Designing an antibody Fv against a TrmB family regulator

The target is a TrmB family transcriptional regulator from Eubacteriales, and the sequence here may be just one domain of it. The binding site is a mostly helical surface of charged and polar residues, together with a nearby loop and strand.

Target sequence: MKAQFITAEEVQDVLGVSRSKAYQIVQGMNRELKAQGFITISGKCPIAYFRKKFYGLEFDQNDRITPAPCSA

Starting Fv: VH: DVQLVESGGGLVQPGGSRKLSCSASGFTFSEHEMHWVRQAPEKGLEWVAYISKSGSIIYYADTVKGRFTISRDDPKNTLFLQMTSLRSEDTAMYYCVRDSLDDDITYMDFWGQGTTLTVSS VL: DIVMTQATSSVPVTPGESVSISCRSSKSLADDSGSNYLYWFLQRPGQSPQLLIYRVSNRLSGVPDRFSGSGSGTAFTLTISRLEAEDVGVYYCMQDLDDLPTFGAGTKLELK

Here is the predicted structure of the unmutated complex.
Amino acid sequence: MKAQFITAEEVQDVLGVSRSKAYQIVQGMNRELKAQGFITISGKCPIAYFRKKFYGLEFDQNDRITPAPCSA
Amino acid sequence: DVQLVESGGGLVQPGGSRKLSCSASGFTFSEHEMHWVRQAPEKGLEWVAYISKSGSIIYYADTVKGRFTISRDDPKNTLFLQMTSLRSEDTAMYYCVRDSLDDDITYMDFWGQGTTLTVSS
Amino acid sequence: DIVMTQATSSVPVTPGESVSISCRSSKSLADDSGSNYLYWFLQRPGQSPQLLIYRVSNRLSGVPDRFSGSGSGTAFTLTISRLEAEDVGVYYCMQDLDDLPTFGAGTKLELK
Repeated sequence: MKAQFITAEEVQDVLGVSRSKAYQIVQGMNRELKAQGFITISGKCPIAYFRKKFYGLEFDQNDRITPAPCSA
Repeated sequence: DVQLVESGGGLVQPGGSRKLSCSASGFTFSEHEMHWVRQAPEKGLEWVAYISKSGSIIYYADTVKGRFTISRDDPKNTLFLQMTSLRSEDTAMYYCVRDSLDDDITYMDFWGQGTTLTVSS
Repeated sequence: DIVMTQATSSVPVTPGESVSISCRSSKSLADDSGSNYLYWFLQRPGQSPQLLIYRVSNRLSGVPDRFSGSGSGTAFTLTISRLEAEDVGVYYCMQDLDDLPTFGAGTKLELK
């Protein structure tokens, strides 16, 4: 089953950001989505929207984000 | 009414172990991240540990890393702090602290009454 | 760790006056969007700390509007207008920019 949302906890892990920064990233994307008339859920955002915003992220077969290889 | 009730403190000898508990009620415990914060006499407030909603992300202050373990039992609405290798500088009032999320902003909005741990010979 | 400094340890106060409490951080508390991760707590005598202000200037529900916060970067201020006797206690600032929240040492307001 494809993941539909990415949580702030997952954003923190995948992007390697602080907890506070992860929540702010979600807040920023949800603010943009609300401005476009979409309903949002606090603490997470649609994974398709997250994918749009972060070029170069890798996804698994369930649209889950995988960490980028370290040695690039 | 929101309640956080800490227990398990008391007197312990240096090198000893102690497990603190925090019983939560009046809110959906599983929807909140949680912290332990301690207050030693005349040293003010020191953040100790954090646990995410799922329990998969855990952080510790450097002063307790390797000695303390935070955990949660969501079906029982209980937060824990397992402490080992206790030192005199661990003597403090320990607070269970709720983190709340509103409009994607987090903040430490509710603190329990605290339980006192005294580490002394 | 980010060090939080409250230079004044104690301030004698009189009900009705306005008072300001300063807090400085060892590095900027602003993220890329300009949001600052600074929080204010009050600990009244014999009580647990209670949150007053989150993210510099946002009052928690139930906190009177005589409490206001300001500042950015490395310098922050909590202002109490028309101080009441119940406002005495110790005020702590805290940062939560990274994974390791840290508190200032506290500023005690006490009646003259």

Binder residues are marked HC (heavy chain) or LC (light chain), and unmarked residues belong to the target. Numbering is sequential along each chain. All structures and outcomes are computed rather than measured, so read every effect on binding as a prediction. Each mutant is made from the template, the best design so far, beginning with the starting Fv.

1. Would HC Y59->L with HC D104->Y hurt the binder's grip? Yes, predicted binding weakens greatly. In the template, HC Y59 in CDR-H2 hydrogen-bonds to target Q12, while HC D104 in CDR-H3 rests against V26 and Q27 and hydrogen-bonds to N30, S42 and G43. The mutant cannot be placed reliably on the target, so its contacts are unknown and neither mutation can be singled out.

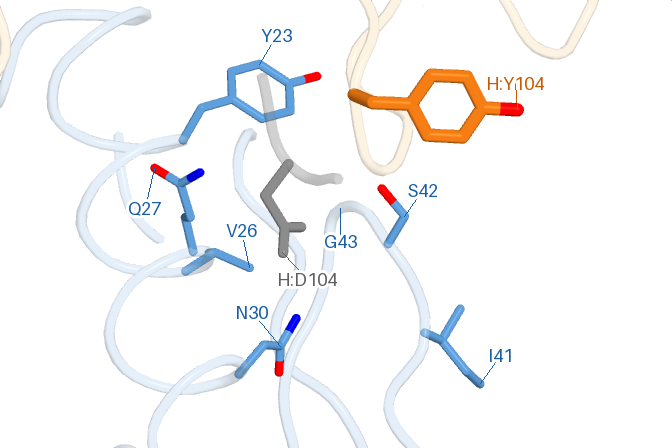
HC D104->Y near target V26, Q27, N30 and S42, with the mutant laid onto the template's pose (old side chain gray, new orange, target blue). These views use one predicted model apiece and draw its polar contacts as dashes; the text counts only contacts that most of the models share.

2. How does HC H35->E with HC S52->Y compare with the template? It probably falls far short. HC H35 in CDR-H1 only grazes R19, and HC S52 in CDR-H2 hydrogen-bonds to E9. Again no dependable binding position emerges. Tyrosine may be too bulky beside E9, but the added charge could also be responsible.

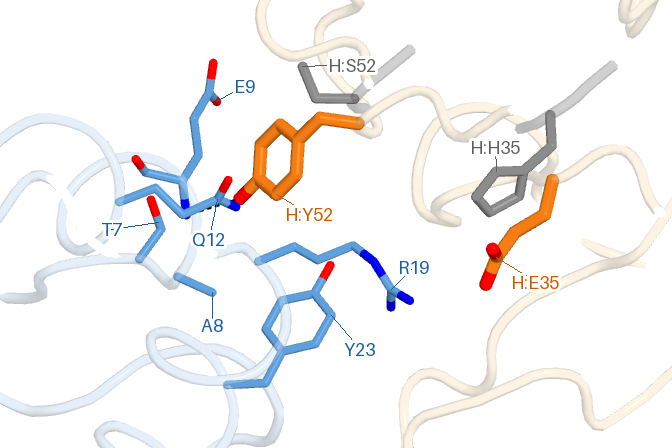
HC S52->Y and HC H35->E with target E9, Q12, R19 and Y23.

3. Good or bad for binding: HC D102->Y with LC V56->A? Good, by prediction, and this mutant becomes the template. HC position 102 in CDR-H3 only brushes S42 before and after, and LC position 56 in CDR-L2 makes no lasting target contact in either form. The contacts do not explain the gain.

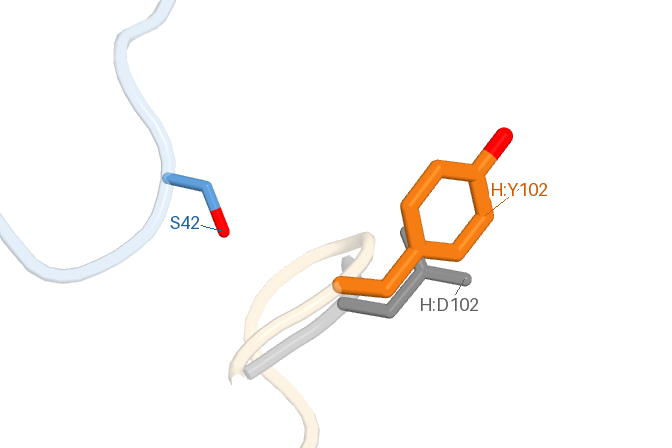
HC D102->Y beside target S42.

4. Would HC T106->V loosen the binder's hold? No, it is predicted to improve it, and the mutation is kept. Both side chains at this CDR-H3 position lie against Y23. Valine has nearly the shape of threonine, with a methyl in place of the hydroxyl, so it plausibly offers the aromatic ring a better nonpolar partner.

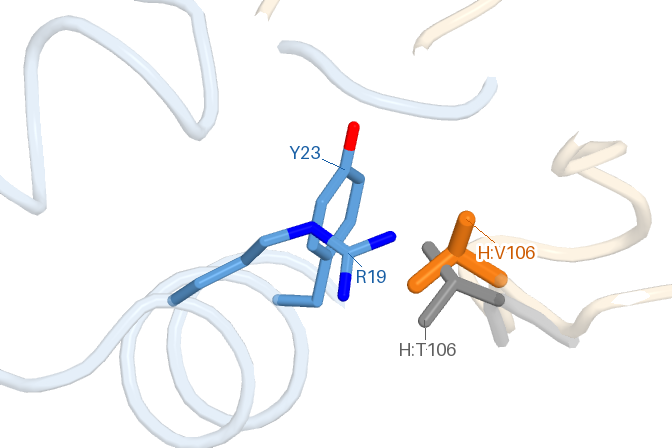
HC T106->V with target R19 and Y23.

5. How does HC Y59->N with HC S100->T measure up? It probably outperforms the template, and both mutations carry forward. HC Y59 hydrogen-bonds to Q12, whereas the asparagine has no steady contact and LC D99 in CDR-L3 bonds to Q12 instead. HC position 100 in CDR-H3 has no regular target partner either way. The handover at Q12 may help, but neither mutation is tested alone.

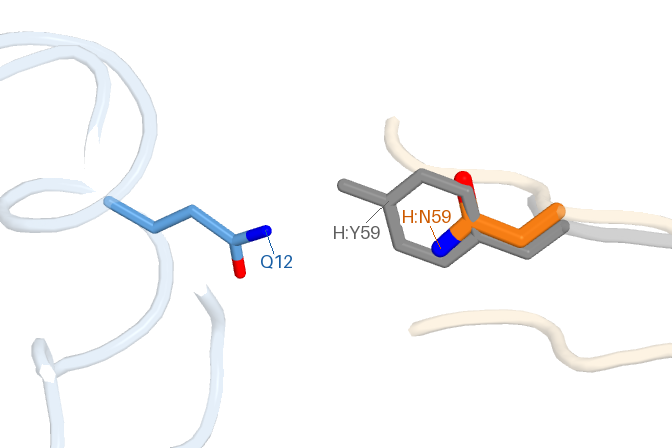
HC Y59->N beside target Q12.

6. Is HC Y50->N with LC S33->T good or bad for binding? Bad, in the model. HC Y50 in CDR-H2 packs against R19, which the shorter asparagine scarcely reaches. LC S33 in CDR-L1 hydrogen-bonds to Q24, while threonine touches Q24 without that bond. Either loss could account for the decline.

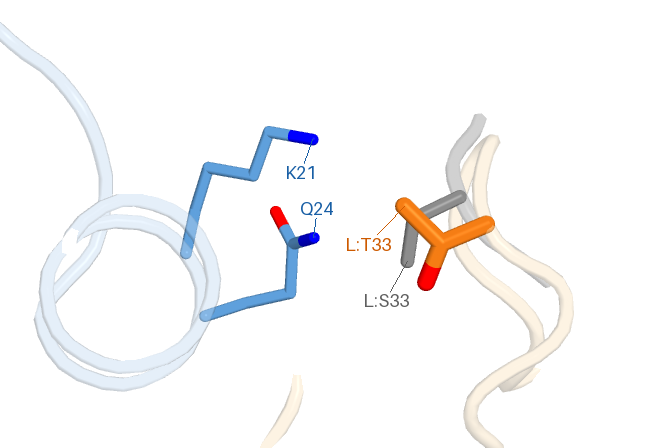
LC S33->T with target K21 and Q24.

7. Would HC S54->T with HC D104->Y weaken binding? Yes, the predicted loss is large. HC T54 in CDR-H2 preserves the serine's hydrogen bond to E9. HC Y104 still bonds to N30 and now touches Y23, but gives up the aspartate's bonds to S42 and G43. HC L101 also loses its packing on that loop, and HC E33 its packing on Y23. The large ring may disturb how CDR-H3 sits.

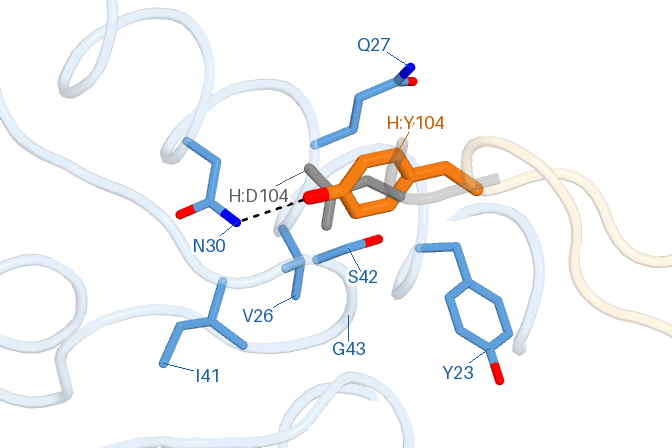
HC D104->Y with target Y23, N30, S42 and G43.

8. How does HC D99->P with LC D96->H fare against the template? Probably far worse. These aspartates, in CDR-H3 and CDR-L3, both form salt bridges with R19. Proline hardly touches the arginine, and histidine packs and hydrogen-bonds there without a salt bridge. Lost charge pairing is a likely cause, though proline may also distort its loop.

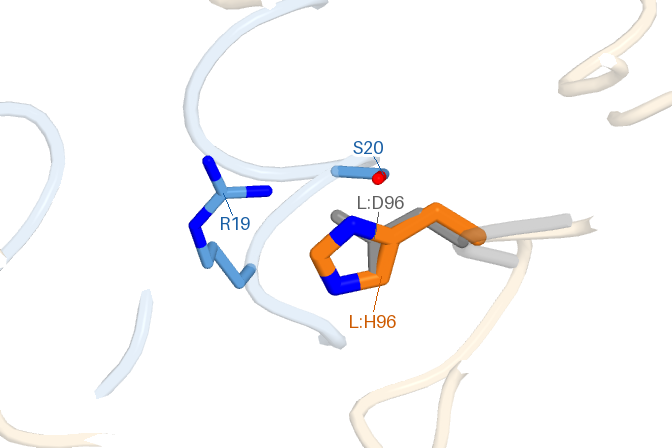
LC D96->H with target R19 and S20.

9. Good or bad for binding: LC S33->Y? Bad, as computed. Tyrosine stays against Q24 but lacks the serine's hydrogen bond, and nearby LC D31 loses its salt bridge to K21. A new bond from LC R55 to Q24 evidently does not compensate. Since threonine also drops the bond, serine's small size may be what positions its hydroxyl well.

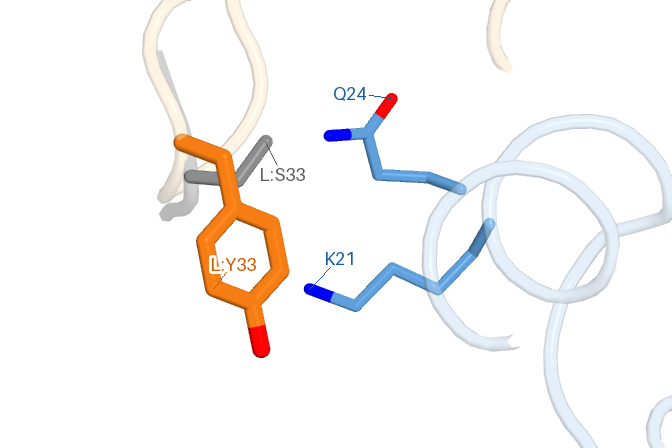
LC S33->Y with target K21 and Q24.

10. Would HC D99->Y with HC V106->I hurt the grip? Yes, it is expected to weaken sharply. HC Y99 trades the salt bridge with R19 for simple packing. HC I106 touches Y23 as valine does, but HC E33 loses its hold on that ring. As in mutant 8, the result suggests that R19 needs an acidic partner here, although the larger isoleucine may contribute.

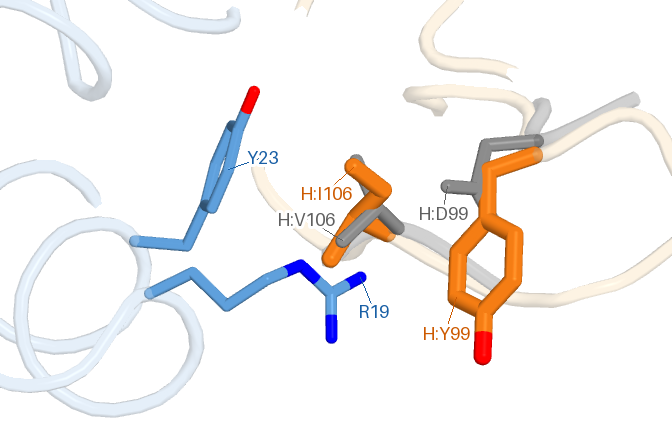
HC V106->I and HC D99->Y with target R19 and Y23.

11. How does HC I57->Y with LC L97->W compare with the template? It probably underperforms by a wide margin. HC I57 in CDR-H2 lies across E9 and Q12. Tyrosine shifts to Q12 and D13, hydrogen-bonding to the latter, and HC S52 stops packing on E9. LC position 97 in CDR-L3 keeps its backbone bond to S18. Looser contact around E9 may be the cost, but either bulky ring could fit poorly.

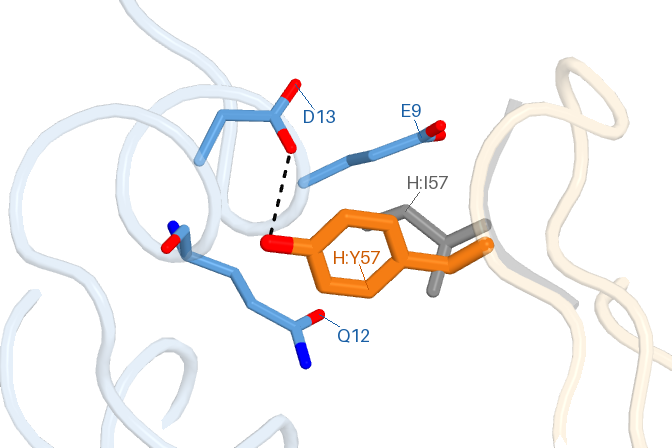
HC I57->Y with target E9, Q12 and D13.

12. Is HC I57->S with LC D96->E good or bad for binding? The prediction is bad. Serine replaces the isoleucine's packing on E9 and Q12 with a hydrogen bond to E9, and HC S52 again loses its packing there. LC E96 retains both the R19 salt bridge and the backbone bond to S20. That points toward the missing isoleucine, without clearing the longer glutamate.

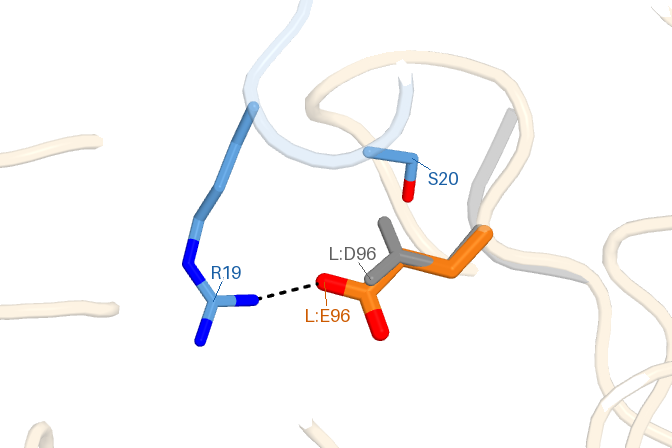
LC D96->E with target R19 and S20.

13. Would HC S54->D with LC D99->S loosen the hold? Yes, modelled binding is much weaker. HC D54 puts a negative charge beside E9 where serine supplies a hydrogen bond, and HC S52 and HC S56 lose their bonds to E9 too, which suggests repulsion. LC S99 only skims S18, giving up the aspartate's bonds to Q12 and the R19 backbone.

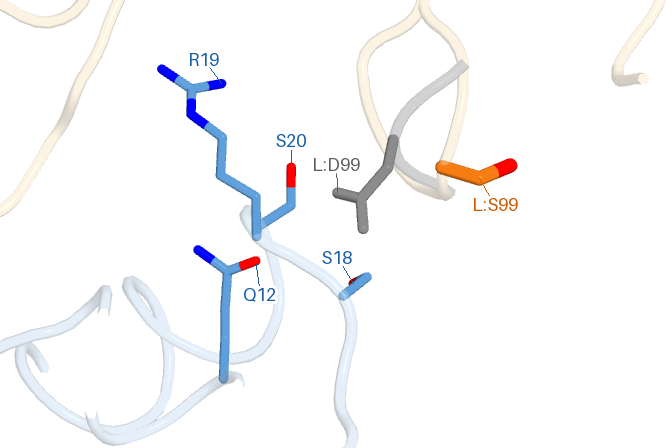
LC D99->S with target Q12, S18 and R19.

14. How does HC D103->L with LC D99->S measure up? It probably trails the template. HC D103 in CDR-H3 forms a salt bridge with K34 and a backbone bond to S42, while leucine makes only glancing contact. LC S99 keeps the bond to the R19 backbone this time, but loses the Q12 bond and the S18 packing. Either mutation could be responsible.

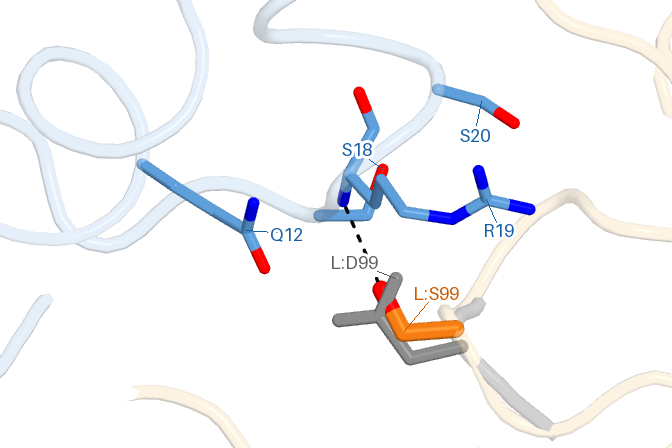
LC D99->S with target Q12, S18, R19 and S20.

15. Good or bad for binding: HC D104->G? Bad, by prediction. Glycine keeps the backbone bond to S42 but loses the packing on V26, Q27 and N30 and the bonds to N30 and G43. Neighboring HC D103 also lets go of K34 and S42. This single mutation suggests that the aspartate both grips the target and steadies CDR-H3.

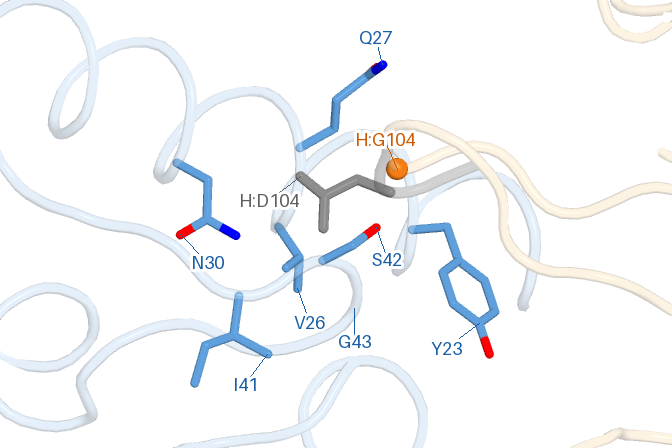
HC D104->G with target V26, Q27, N30, S42 and G43.

16. Would HC D103->N with LC L97->V weaken binding? No, it is predicted to hold about steady. Asparagine loses the K34 salt bridge and the S42 bond, while LC V97 keeps the backbone bond to S18. Elsewhere, LC D31 gains packing on K21 and LC R55 bonds to Q27. The K34 bridge thus appears dispensable, or at least replaceable, which hints that LC D99 matters in mutant 14.

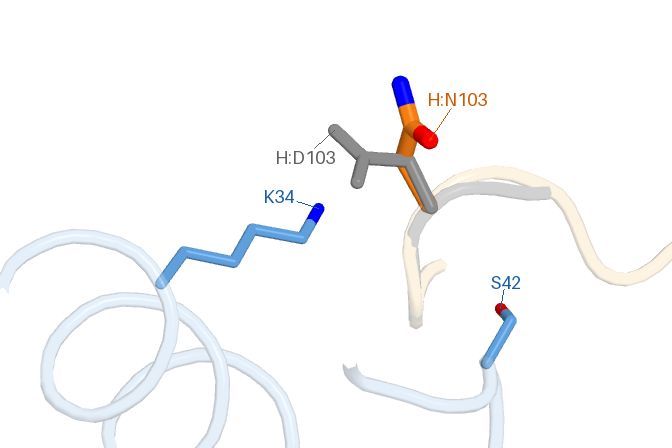
HC D103->N with target K34 and S42.

17. How does HC D104->L with HC I105->L fare against the template? It probably does much worse. HC L104 holds none of the aspartate's contacts, and HC position 105 moves its packing from Q27 to Y23. HC L101 leaves S42 and G43, while other CDR-H3 residues pick up contacts with S42 and S20. The loop seems to settle into a less favorable arrangement.

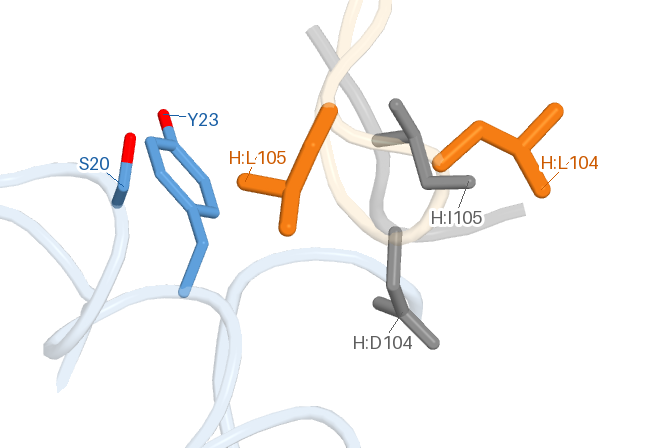
HC D104->L and HC I105->L near target S20 and Y23, with the template laid onto the mutant's pose.

18. Is HC I105->G good or bad for binding? Very bad, in the model. Isoleucine packs against Q27, whereas glycine merely grazes Q24 and Q27. HC D104 gains a backbone bond to Q24 but loses its packing on V26 and Q27, and HC D103 loses its bond to S42. The branched side chain probably braces the loop in a way that flexible glycine cannot.

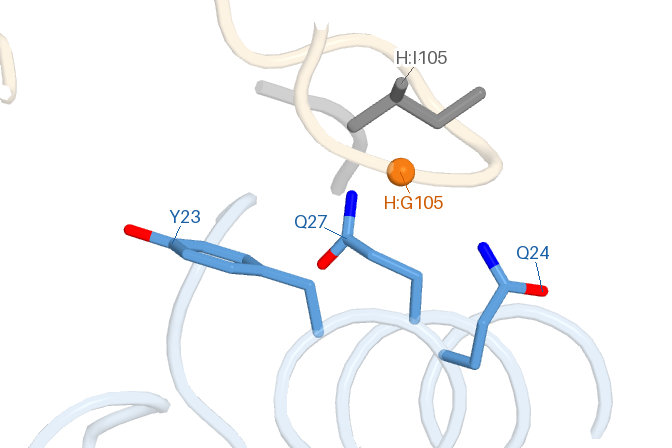
HC I105->G with target Y23, Q24 and Q27.

The best design overall is mutant 5, which carries HC Y59->N, HC S100->T, HC D102->Y, HC T106->V and LC V56->A. It is predicted to bind far better than the starting Fv, with moderate confidence in the modelled interface.

Final Fv: VH: DVQLVESGGGLVQPGGSRKLSCSASGFTFSEHEMHWVRQAPEKGLEWVAYISKSGSIINYADTVKGRFTISRDDPKNTLFLQMTSLRSEDTAMYYCVRDTLYDDIVYMDFWGQGTTLTVSS VL: DIVMTQATSSVPVTPGESVSISCRSSKSLADDSGSNYLYWFLQRPGQSPQLLIYRASNRLSGVPDRFSGSGSGTAFTLTISRLEAEDVGVYYCMQDLDDLPTFGAGTKLELK

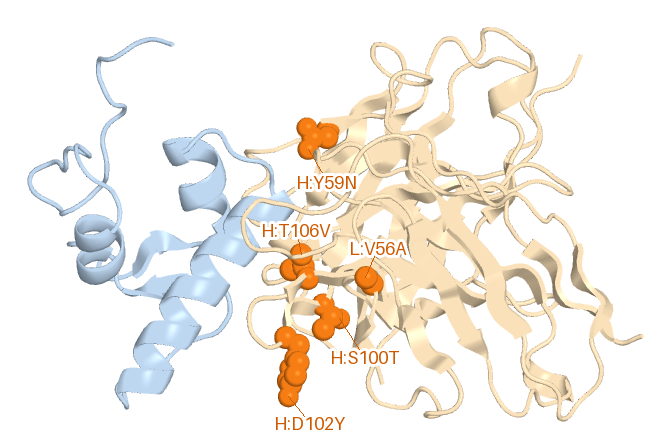
The final complex, with the target pale blue, the binder pale orange and side chains that differ from the start as orange spheres.

Against this target, the predictions favor acidic side chains around R19, supplied by HC E33, HC D99 and LC D96, with the ring of HC Y50 alongside. Target E9 appears to prefer small, neutral hydrogen-bond donors at HC 52, 54 and 56, backed by isoleucine at HC 57. On the light chain, the favored arrangement has aspartates at LC 31 and 32 facing K21, serine at LC 33 facing Q24, and aspartate at LC 99 reaching Q12 and the R19 backbone.

In CDR-H3, the predictions favor aspartate at HC 104 for N30 and the S42–G43 loop, isoleucine at HC 105 against Q27, and nonpolar valine at HC 106 against Y23, the only gain traced to a single mutation. Asparagine at HC 103 and valine at LC 97 are tolerated together. Although much of the evidence comes from paired mutations, the predictions argue against removing the acids around R19, placing negative charge beside E9, putting large rings where smaller residues already fit, and trimming HC 104 or HC 105 to glycine.